# Editing an antibody against a bacterial YkoF-domain protein

The target is a bacterial thiamin/hydroxymethyl pyrimidine-binding YkoF putative domain-containing protein.

Target sequence: MFLTAQVSMYPLRQTHLSPVISKALGIFREHGLEVTAGTMSSLVSGPDEALFAAIKEAFQQTASQGDIVMSLTLSNACPIS

Starting antibody, heavy and light variable domains, with each chain numbered sequentially: VH: QVQLVQSGAEVKKPGSSVKVSCKASGGTFSKHIVSWVRQAPGQGLEWMGWIYPTYDTTNYAQKFQGRVIITADESSNTAYMELNSLKSEDTAVYYCAKNEVRTSPDDPGTSFYVIAIWGQGTMVTVSS VL: DIVLTQTPLSLPVSLGDQASISCRSSQSVVDSDGNHRFHWYLQKPGQSPKLLIYKVSNRASGVPDRFSGSGSGTDFTLKISRVEAEDLGVYFCSQQDSPFRYTFGAGTKLELK

Modelled complex:
């Protein structure tokens, strides 16, 4: 099943957001997912098993560096254009 | 860099099956999609389907649904494409291809997962 | 099903000529995120296809700047500002939809007059 996720990440009590976001985006790419970075969130798309594995890994690896919040909206349909 | 090495040419009779192998060297298929694309003599490229070996997940072109079986063996770094009920119009070169991530300088936060590395191709001839 | 129609199917040129290849899609290739997953491949004689341009206009690594891609919606163009001998071969347009499924055009053979 092909999925699209809108992913937002909020490192808590950190002064530098870019390294956390960049690490998460790198993990999505390593799982063979397509990424469209936006100003407030990123769209990540691919096969469901790869997407869920990548989300889990991205959360685990970024959370090991500090407290974070990850917000997800998942769809099996194309977002409204 | 990963190289994709395919099995040798085959001659088949109509109604039979063919199984083409594609071995990755210098890397693995793990976490990446492997696609199969064919090219009839003097013709264009036709996408057949893909496999995601890590999750054993496949996606087939509608034209080949029910005739094609794409598999992978992660322990040997080898993907396979089996085409059943062969007809003379199945005579073609069969390519395996690996997807890779690409970005652009103008939008480095956006990445695309595109077919980028191709095997050498396997000629399959179907004749009576 | 999306059909990609390339024109011309054969393009005879002299070295140094400007060349232009068109690809028209039967349906819009803009996906739900606004991206055109539209790519060009070059197959030189006796070789496998190679990625030339991805996402309409981005040159793949090692592709000279005499190659340019443009277009949107249903109409896409590949241009070569000055054809060199190494540019000869068959050019394929392609599109990719959400589940990484591909459609290819029939190809345009760039050949010497």
């Amino acid at each position: 099943m092909f999925l699209t996720a809108q992913v937002s990440m909020y490192p808590l009590r950190q002064t530098h957001l870019s390294p956390v976001i960049s690490k998460a985006l790198g993990i999505f790419r390593e799982h063979g997912l397509e990424v469209t970075a936006g100003t407030m969130s990123s769209l990540v798309s691919g096969p469901d098993e790869a997407l869920f594995a990548a989300i889990k890994e991205a959360f685990q690896q970024t959370a090991s560096q500090g407290d974070i919040v990850m917000s997800l909206t998942l769809s099996n349909a194309c977002p409204i254009s | 860099q990963v190289q994709l090495v395919q099995s040798g040419a085959e001659v088949k009779k109509p109604g039979s099956s063919v199984k083409v192998s594609c071995k990755a060297s210098g890397g693995t298929f793990s976490k990446h999609i492997v696609s199969w694309v064919r090219q009839a003599p003097g013709q264009g490229l036709e996408w057949m389907g893909w496999i995601y070996p890590t999750y054993d997940t496949t996606n087939y072109a509608q034209k080949f649904q029910g005739r094609v079986i794409i598999t992978a063996d992660e322990s040997s770094n080898t993907a396979y494409m089996e085409l059943n009920s062969l007809k003379s119009e199945d005579t073609a070169v069969y390519y395996c291809a690996k997807n890779e991530v690409r970005t652009s300088p103008d939008d480095p936060g956006t990445s695309f997962y595109v077919i980028a590395i191709w095997g050498q191709g396997t000629m399959v001839t179907v004749s009576s | 099903d999306i059909v990609l129609t390339q024109t011309p199917l054969s393009l005879p040129v002299s070295l140094g000529d400007q060349a232009s290849i068109s690809c028209r899609s039967s349906q819009s290739v803009v996906d739900s995120d606004g991206n055109h997953r539209f790519h060009w491949y070059l197959q030189k004689p006796g070789q496998s296809p190679k990625l030339l341009i991805y996402k309409v206009s981005n040159r793949a690594s090692g592709v000279p700047d005499r190659f340019s891609g443009s277009g949107s919606g249903t109409d896409f163009t590949l241009k070569i500002s000055r054809v060199e001998a190494e540019d000869l071969g068959v050019y394929f347009c392609s599109q990719q939809d959400s589940p990484f499924r591909y459609t290819f055009g029939a190809g345009t053979k760039l050949e010497l007059k």

The structures and binding effects described here all come from computation, and none has been tested in the lab.

## Heavy-chain P108I with light-chain D33E

Q: Tighter or looser binding after heavy-chain P108I and light-chain D33E?

A: Neither, really; predicted binding is about the same, and the working design stays as it was. Pro108 sits in the third heavy-chain loop (CDR-H3) and Asp33 in the first light-chain loop (CDR-L1). P108I swaps a rigid residue for a greasy, branched one, while D33E keeps the negative charge on a longer side chain. The model cannot place the antibody on the target reliably before or after, so there are no contacts with which to explain the result.

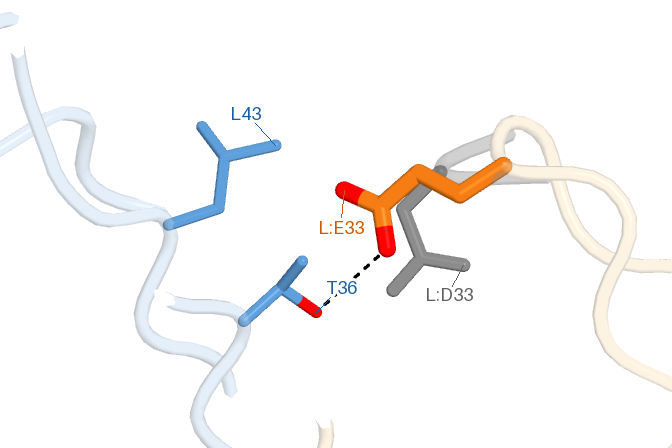
Light-chain D33E, with the old side chain in gray, the new one in orange, and target residues Thr36 and Leu43 in blue. These views use one predicted model apiece and draw its polar contacts as dashes; a bond that most other predictions lack is treated as absent in the text.

## Heavy-chain I33L with light-chain S98N

Q: Compare the variant carrying heavy-chain I33L and light-chain S98N with the working design: which is predicted to bind the target more tightly?

A: Neither; they look equivalent, and neither edit is kept. Ile33, in CDR-H1, becomes a similarly sized hydrophobic residue. Ser98, in CDR-L3, becomes a larger polar one. The modelled pose is still too uncertain to say what either position touches, so the chemistry alone has to stand without an explanation.

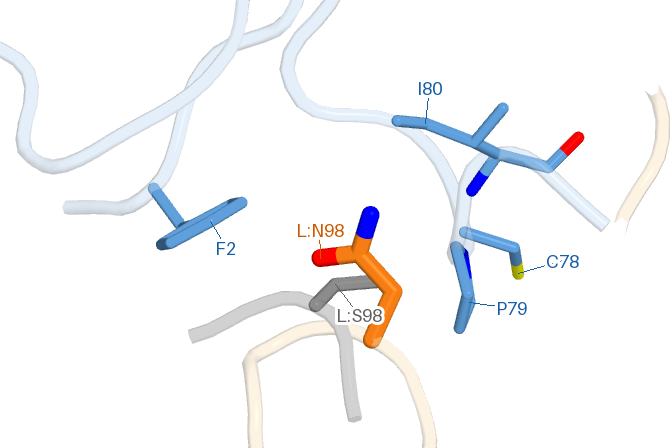
Light-chain S98N beside target residues Phe2, Cys78, Pro79 and Ile80.

## Heavy-chain Y113Q with light-chain R37K

Q: What happens to predicted binding if we go with heavy-chain Y113Q and light-chain R37K?

A: It improves, and both edits enter the working design. A usable pose now appears. In CDR-H3, the Gln113 side chain hydrogen-bonds to the backbone of the target's Gly32 and packs against that residue. In CDR-L1, Lys37 forms a salt bridge with the target's Glu34. Opposite charges plausibly help there, though Arg37 was positively charged too. With no trustworthy earlier contacts to compare, and two edits made at once, the gain can't be assigned to either.

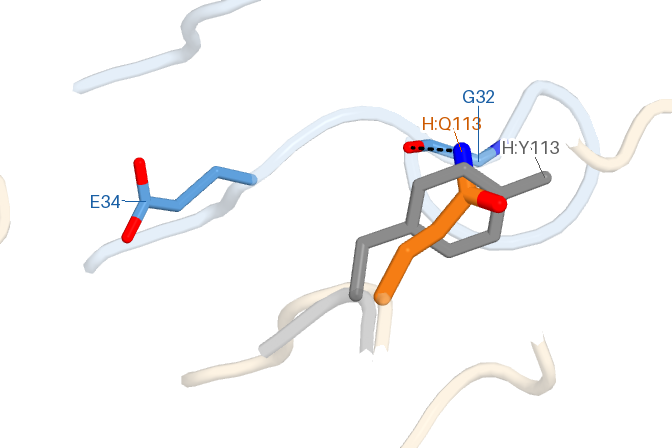
Heavy-chain Y113Q near target residues Gly32 and Glu34.

## Light-chain S32G with light-chain F100W

Q: Any predicted binding benefit from light-chain S32G and F100W together?

A: No benefit, no harm; the working design is unchanged. In CDR-L1, Ser32 hydrogen-bonds to the target's Thr36 and packs against Pro79. Gly32 has no side chain to do either, and only grazes Ile80. In CDR-L3, Phe100 lies against Phe2, Gly46 and Pro47; Trp100 keeps all three, adds packing on Glu34 and hydrogen-bonds to it. Elsewhere, heavy-chain Val101 gains packing on Gly32 and light-chain Asp33 a hydrogen bond to Thr36. Losses and gains may cancel, but the pair can't show that.

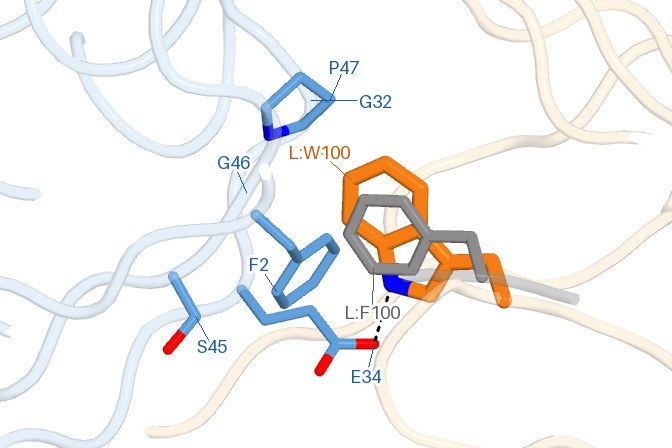
Light-chain F100W with target residues Phe2, Gly32, Glu34, Ser45, Gly46 and Pro47.

## Heavy-chain S111Y with light-chain F100W

Q: Indicate whether heavy-chain S111Y plus light-chain F100W raises, lowers, or preserves predicted binding to the target.

A: Preserves it, so neither edit is carried forward. Ser111, in CDR-H3, packs on the target's Arg29 and pairs with Val35 backbone to backbone. Tyr111 keeps both contacts and adds packing on Val35, as its larger ring might allow. Trp100 again gains contact with Glu34, including a hydrogen bond. On paper the variant only adds contacts, so these don't explain why the prediction stays level.

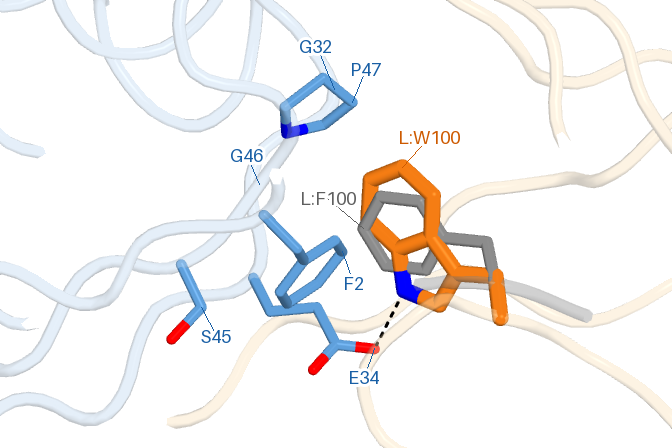
Light-chain F100W, shown with target residues Phe2, Gly32, Glu34, Ser45, Gly46 and Pro47.

## Heavy-chain F112I with light-chain D33N and S98A

Q: Relative to the working design, is the variant with heavy-chain F112I and light-chain D33N and S98A predicted to be a tighter or a looser binder?

A: Tighter, and all three edits are carried forward. In CDR-H3, Phe112 only brushes the target's Glu34, whereas Ile112 packs against it. In CDR-L1, Asp33 merely grazes Thr36; Asn33, which is uncharged, packs on Thr36 and Leu43. Ala98 in CDR-L3 keeps Ser98's contact with Phe2. Heavy-chain Val101 also gains packing on Gly32, and Gln113 packs on Glu34 and hydrogen-bonds to it through its own backbone. Shedding a negative charge near hydrophobic Leu43 may help, but the three edits are not separated.

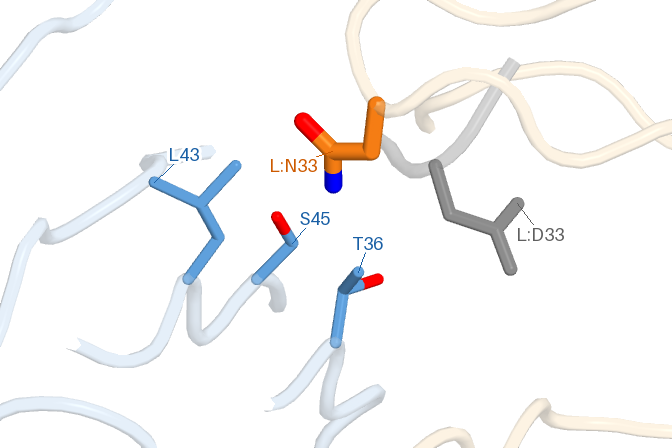
Light-chain D33N around target residues Thr36, Leu43 and Ser45.

## Light-chain N35Q

Q: Tighter or looser binding after light-chain N35Q?

A: Looser, by prediction, and Asn35 stays. This CDR-L1 residue hydrogen-bonds to the target's Thr36. Gln35 carries the same amide group on a longer side chain, yet it only skims Thr36 and the hydrogen bond is gone. The extra length probably puts the amide in the wrong place. A new hydrogen bond from the backbone of heavy-chain Gly109 to Arg29 doesn't make up the difference.

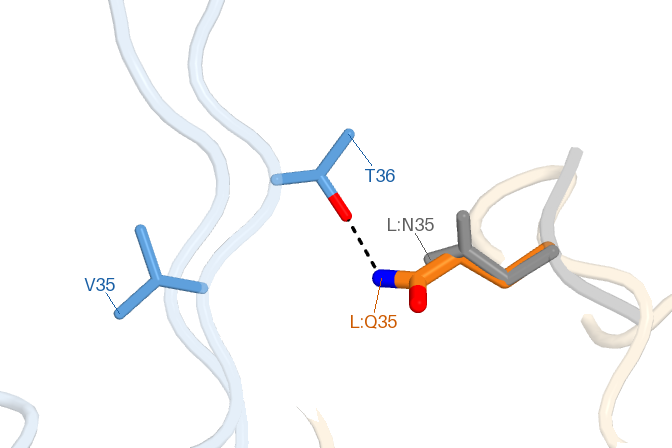
Light-chain N35Q facing target residues Val35 and Thr36.

## Heavy-chain V101M

Q: Compare the heavy-chain V101M variant with the working design: which is predicted to bind the target more tightly?

A: Neither stands out, and the working design keeps Val101. This CDR-H3 residue packs on the target's Arg29 and Gly32. Met101 is longer and still hydrophobic, but it holds only Gly32 and gives up Arg29. That lost contact seems to matter little, perhaps because the side chain remains greasy and in touch with the target.

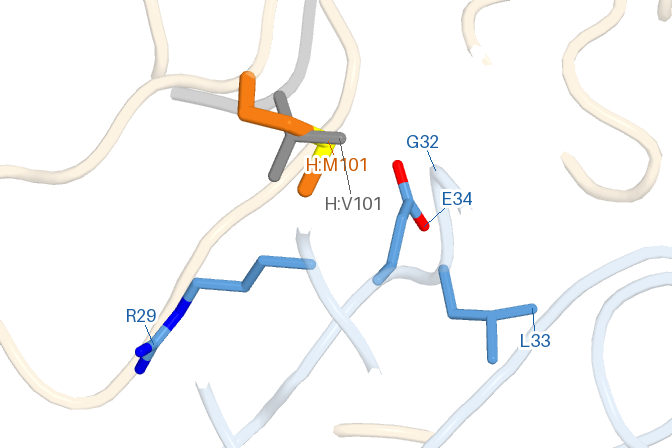
Heavy-chain V101M among target residues Arg29, Gly32, Leu33 and Glu34.

## Heavy-chain I112L with light-chain V30W and S32T

Q: What happens to predicted binding if we go with heavy-chain I112L and light-chain V30W and S32T?

A: Binding gets weaker, and all three edits are dropped. Leu112 packs on the target's Glu34 just as Ile112 does. In CDR-L1, Val30 has no lasting contact, while the much larger Trp30 packs on Ser81. Next door, Ser32 gives up its packing on Pro79, and Thr32 only grazes Thr4 and Leu43. Heavy-chain Val101 also loses Arg29, and Gln113 loses its packing on Glu34. Light-chain Asp31 no longer sits close to the like-charged Glu34, which should be a relief. The lost packing may outweigh that, but no single edit can be blamed.

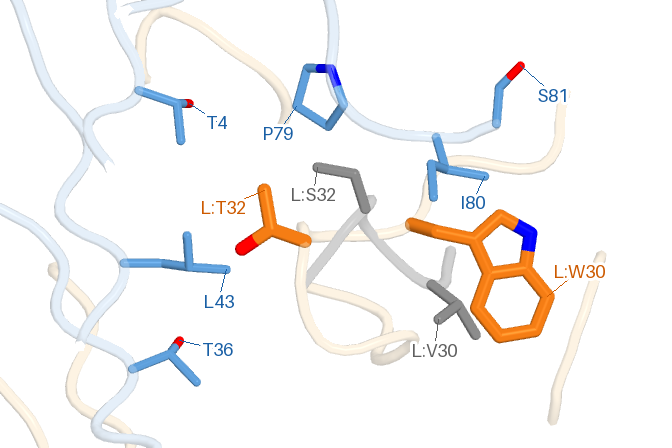
Light-chain S32T and V30W with target residues Thr4, Thr36, Leu43, Pro79, Ile80 and Ser81.

## Heavy-chain K31Y

Q: Any predicted binding benefit from heavy-chain K31Y?

A: None, and no harm either, so Lys31 remains. In CDR-H1, Lys31 packs on the target's Glu30 and His31 and forms a salt bridge with Glu57. Tyr31 keeps the packing but has no positive charge for the salt bridge. The backbone of heavy-chain Gly109 gains a hydrogen bond to Arg29, which may offset that loss.

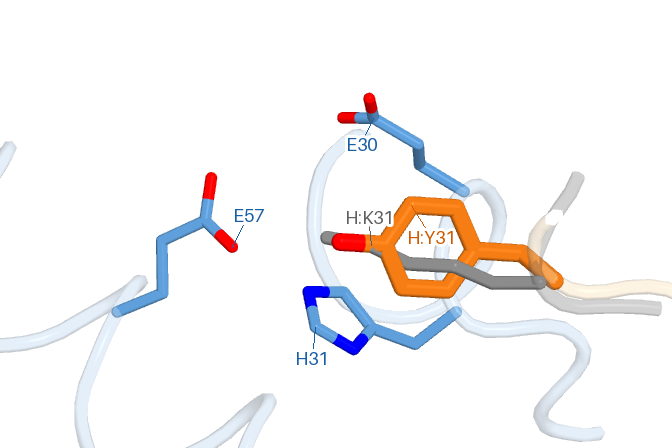
Heavy-chain K31Y by target residues Glu30, His31 and Glu57.

## Heavy-chain V101L

Q: Indicate whether heavy-chain V101L raises, lowers, or preserves predicted binding to the target.

A: Raises it, and Leu101 joins the working design. Val101 packs on the target's Arg29 and Gly32; Leu101 holds Arg29 and trades Gly32 for Glu34. The backbone of Gly109 gains a hydrogen bond to Arg29, while Lys31 loses its packing on His31. Leucine's extra size may help it span Arg29 and Glu34. Size alone isn't enough, though, since the larger Met101 brings no gain.

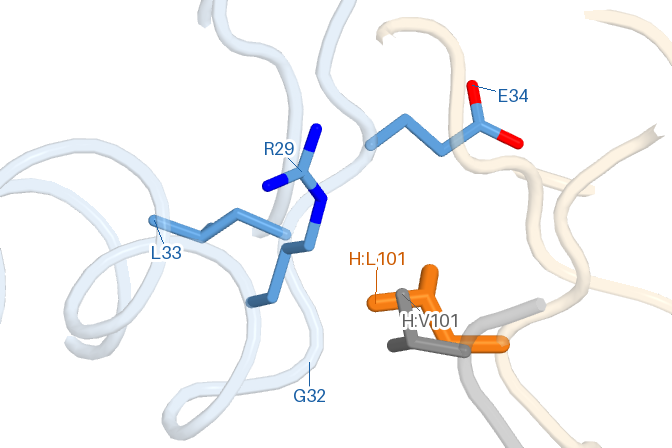
Heavy-chain V101L against target residues Arg29, Gly32, Leu33 and Glu34.

## Heavy-chain L101V with light-chain A98S and P99E

Q: Relative to the working design, is the variant with heavy-chain L101V and light-chain A98S and P99E predicted to be a tighter or a looser binder?

A: Neither; predicted affinity matches, and the working design stands. Val101 returns to packing on the target's Arg29 and Gly32, losing Glu34. In CDR-L3, Ala98 packs on Phe2 and Cys78, but the more polar Ser98 only skims Phe2. Glu99 keeps Pro99's packing on Phe2, and heavy-chain Trp50 now reaches Phe2 as well. That aromatic contact may compensate for the losses. The level result also leaves some doubt about how much Leu101 is worth.

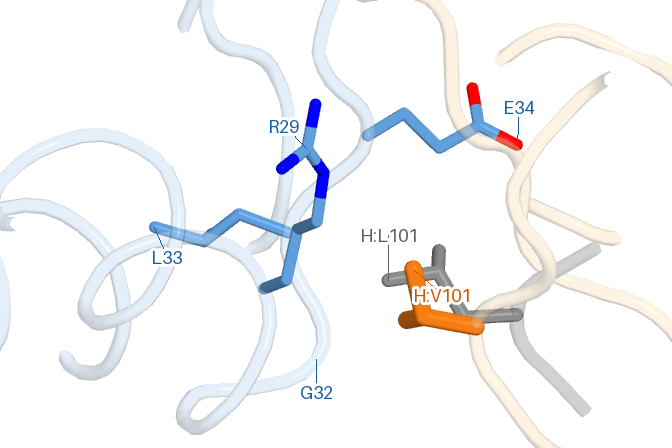
Heavy-chain L101V near target residues Arg29, Gly32, Leu33 and Glu34.

## Light-chain P99K

Q: Tighter or looser binding after light-chain P99K?

A: Neither, as far as the prediction can tell, and Pro99 is retained. Both Pro99 and Lys99 pack on the target's Phe2 from CDR-L3. Around them, heavy-chain Trp50 gains contact with Phe2 as light-chain Ala98 loses it. Lysine's long hydrocarbon stretch may be enough to cover the ring in proline's place.

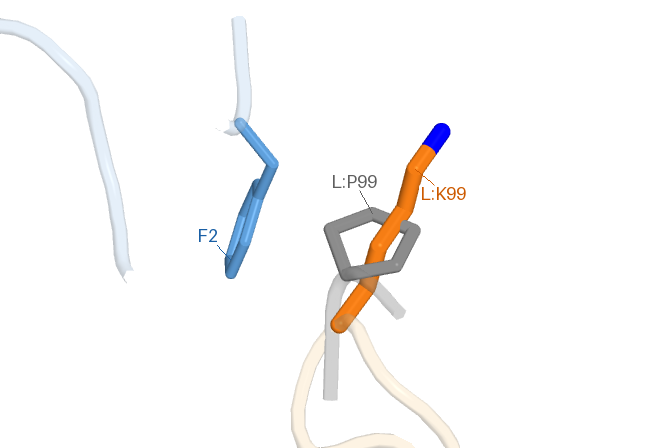
Light-chain P99K over target residue Phe2.

## Light-chain S32G

Q: Compare the light-chain S32G variant with the working design: which is predicted to bind the target more tightly?

A: They look equivalent, and Ser32 stays. Ser32 packs on the target's Pro79, while Gly32 makes only glancing contact with Pro79 and Ser81. Serine is small to begin with, so removing its side chain probably costs little here.

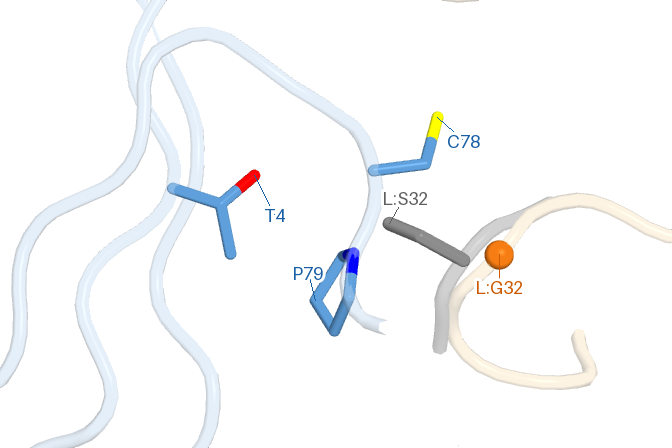
Light-chain S32G close to target residues Thr4, Cys78 and Pro79.

## Light-chain F100W

Q: What happens to predicted binding if we go with light-chain F100W on its own?

A: It improves, and Trp100 enters the working design. Phe100 packs on the target's Phe2, Glu34 and Gly46. Trp100 keeps these, adds Pro47 and hydrogen-bonds to Glu34. Tryptophan offers a larger aromatic surface and, unlike phenylalanine, can form a side-chain hydrogen bond, which plausibly accounts for the gain. The same edit brought no gain in two earlier combinations, but there it had other edits beside it and an earlier working design beneath it.

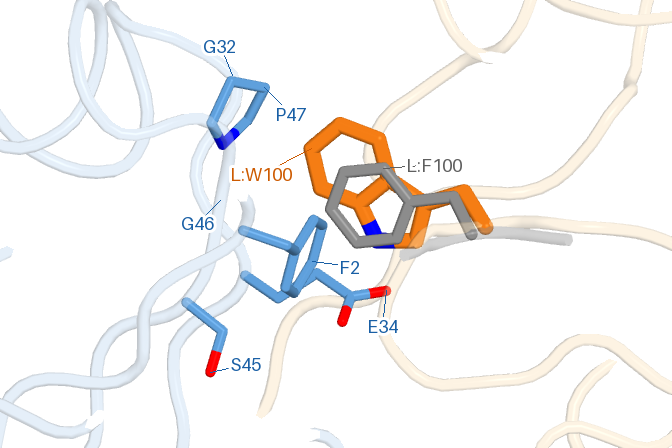
Light-chain F100W alongside target residues Phe2, Gly32, Glu34, Ser45, Gly46 and Pro47.

## Light-chain D31L, P99G and W100Y

Q: Any predicted binding benefit from light-chain D31L, P99G and W100Y together?

A: None. It's a serious liability, with binding predicted to be far weaker, and the working design is kept. Tyr100 still packs on the target's Phe2 and Glu34 but loses Gly46 and Pro47. Its side chain hydrogen-bonds to the backbone of Ser45 instead of to Glu34. Gly99 only grazes Phe2, and Leu31 loses Asp31's faint touch on Ser81. Packing also disappears between heavy-chain Gln113 and Glu34, and between light-chain Ser32 and Pro79. Asn33 trades Leu43 for Thr36, and heavy-chain Trp50 gains Phe2. The smaller side chains at 99 and 100 may uncover hydrophobic surface, but the shares are unknown.

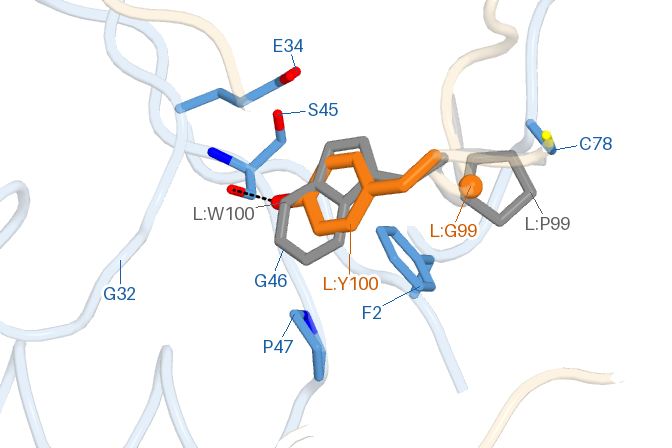
Light-chain W100Y and P99G with target residues Phe2, Gly32, Glu34, Ser45, Gly46, Pro47 and Cys78.

## Heavy-chain Y52K and T110S with light-chain P99Y

Q: Indicate whether heavy-chain Y52K and T110S with light-chain P99Y raises, lowers, or preserves predicted binding to the target.

A: Lowers it, by a large margin, and none of the three is adopted. In CDR-H2, Tyr52 packs on the target's His31 and Ala50 and hydrogen-bonds to the His31 backbone. Lys52 keeps that hydrogen bond and Ala50 but loses the packing on His31. Ser110 gains a side-chain hydrogen bond to the backbone of Ala37, and Tyr99 packs on Cys78 as well as Phe2. Trp50, Leu101 and Asn33 also pick up contacts. Against that, heavy-chain Tyr55 loses its hydrogen bond to His31 and its packing on Ala53, and Ser111 loses its packing on Arg29. Losing an aromatic ring at 52 may loosen this side of the interface, though the other edits could contribute.

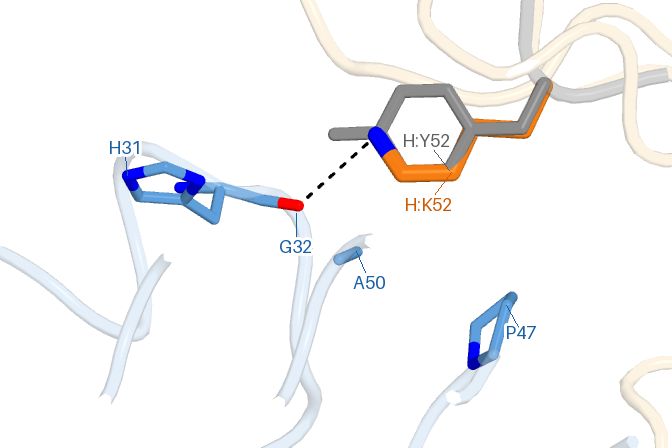
Heavy-chain Y52K near target residues His31, Gly32, Pro47 and Ala50.

## The final design

The best design overall is the working design that took in light-chain F100W. It carries heavy-chain V101L, F112I and Y113Q, and light-chain D33N, R37K, S98A and F100W. It is predicted to bind far better than the starting antibody, with moderate confidence in the modelled interface.

Final antibody, heavy and light variable domains: VH: QVQLVQSGAEVKKPGSSVKVSCKASGGTFSKHIVSWVRQAPGQGLEWMGWIYPTYDTTNYAQKFQGRVIITADESSNTAYMELNSLKSEDTAVYYCAKNELRTSPDDPGTSIQVIAIWGQGTMVTVSS VL: DIVLTQTPLSLPVSLGDQASISCRSSQSVVDSNGNHKFHWYLQKPGQSPKLLIYKVSNRASGVPDRFSGSGSGTDFTLKISRVEAEDLGVYFCSQQDAPWRYTFGAGTKLELK

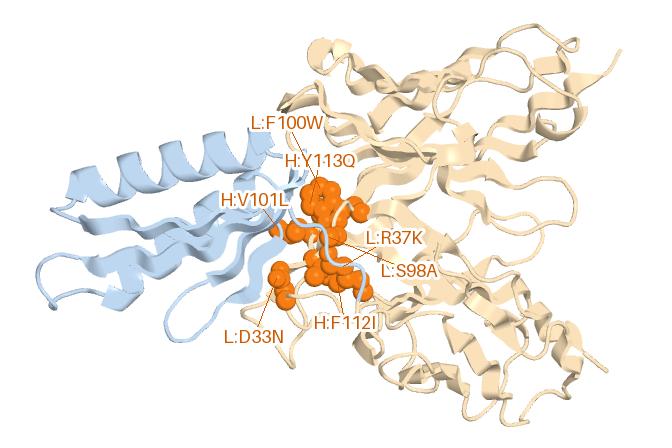
The whole final complex, with the target in pale blue, the antibody in pale orange, and the side chains that differ from the start as orange spheres.

## What this target wants from a binder

The predictions favor building around the target's Glu34. Light-chain Lys37 offers it a positive charge, and Trp100 a hydrogen bond plus a broad aromatic face that also covers Phe2, Gly46 and Pro47. Trp100 has the clearest support, since it beats phenylalanine when tested alone. Tyrosine appears there only in a trio that fares badly.

Heavy-chain position 101 favors a hydrophobic side chain, with leucine ahead of valine and methionine in single edits. The return to valine in company costs nothing clear, so that preference is tentative. Ile112 and Gln113 also meet Glu34, but their benefits arrived alongside other edits.

Light-chain position 35 calls for asparagine, whose hydrogen bond to Thr36 is lost with the longer glutamine. Position 99 needs something that covers Phe2: proline and lysine serve equally, while glycine and tyrosine occur only in combinations that do much worse. Light-chain position 32 tolerates serine or glycine, and heavy-chain position 31 accepts lysine or tyrosine.

At the His31 and Ala50 side, the predictions favor keeping the aromatic Tyr52 and Tyr55. Tyr55 was never edited, and the case against Lys52 rests on a combined variant. The main things to avoid are a longer side chain at light-chain 35 and, more tentatively, giving up aromatic surface at light-chain 100 or heavy-chain 52.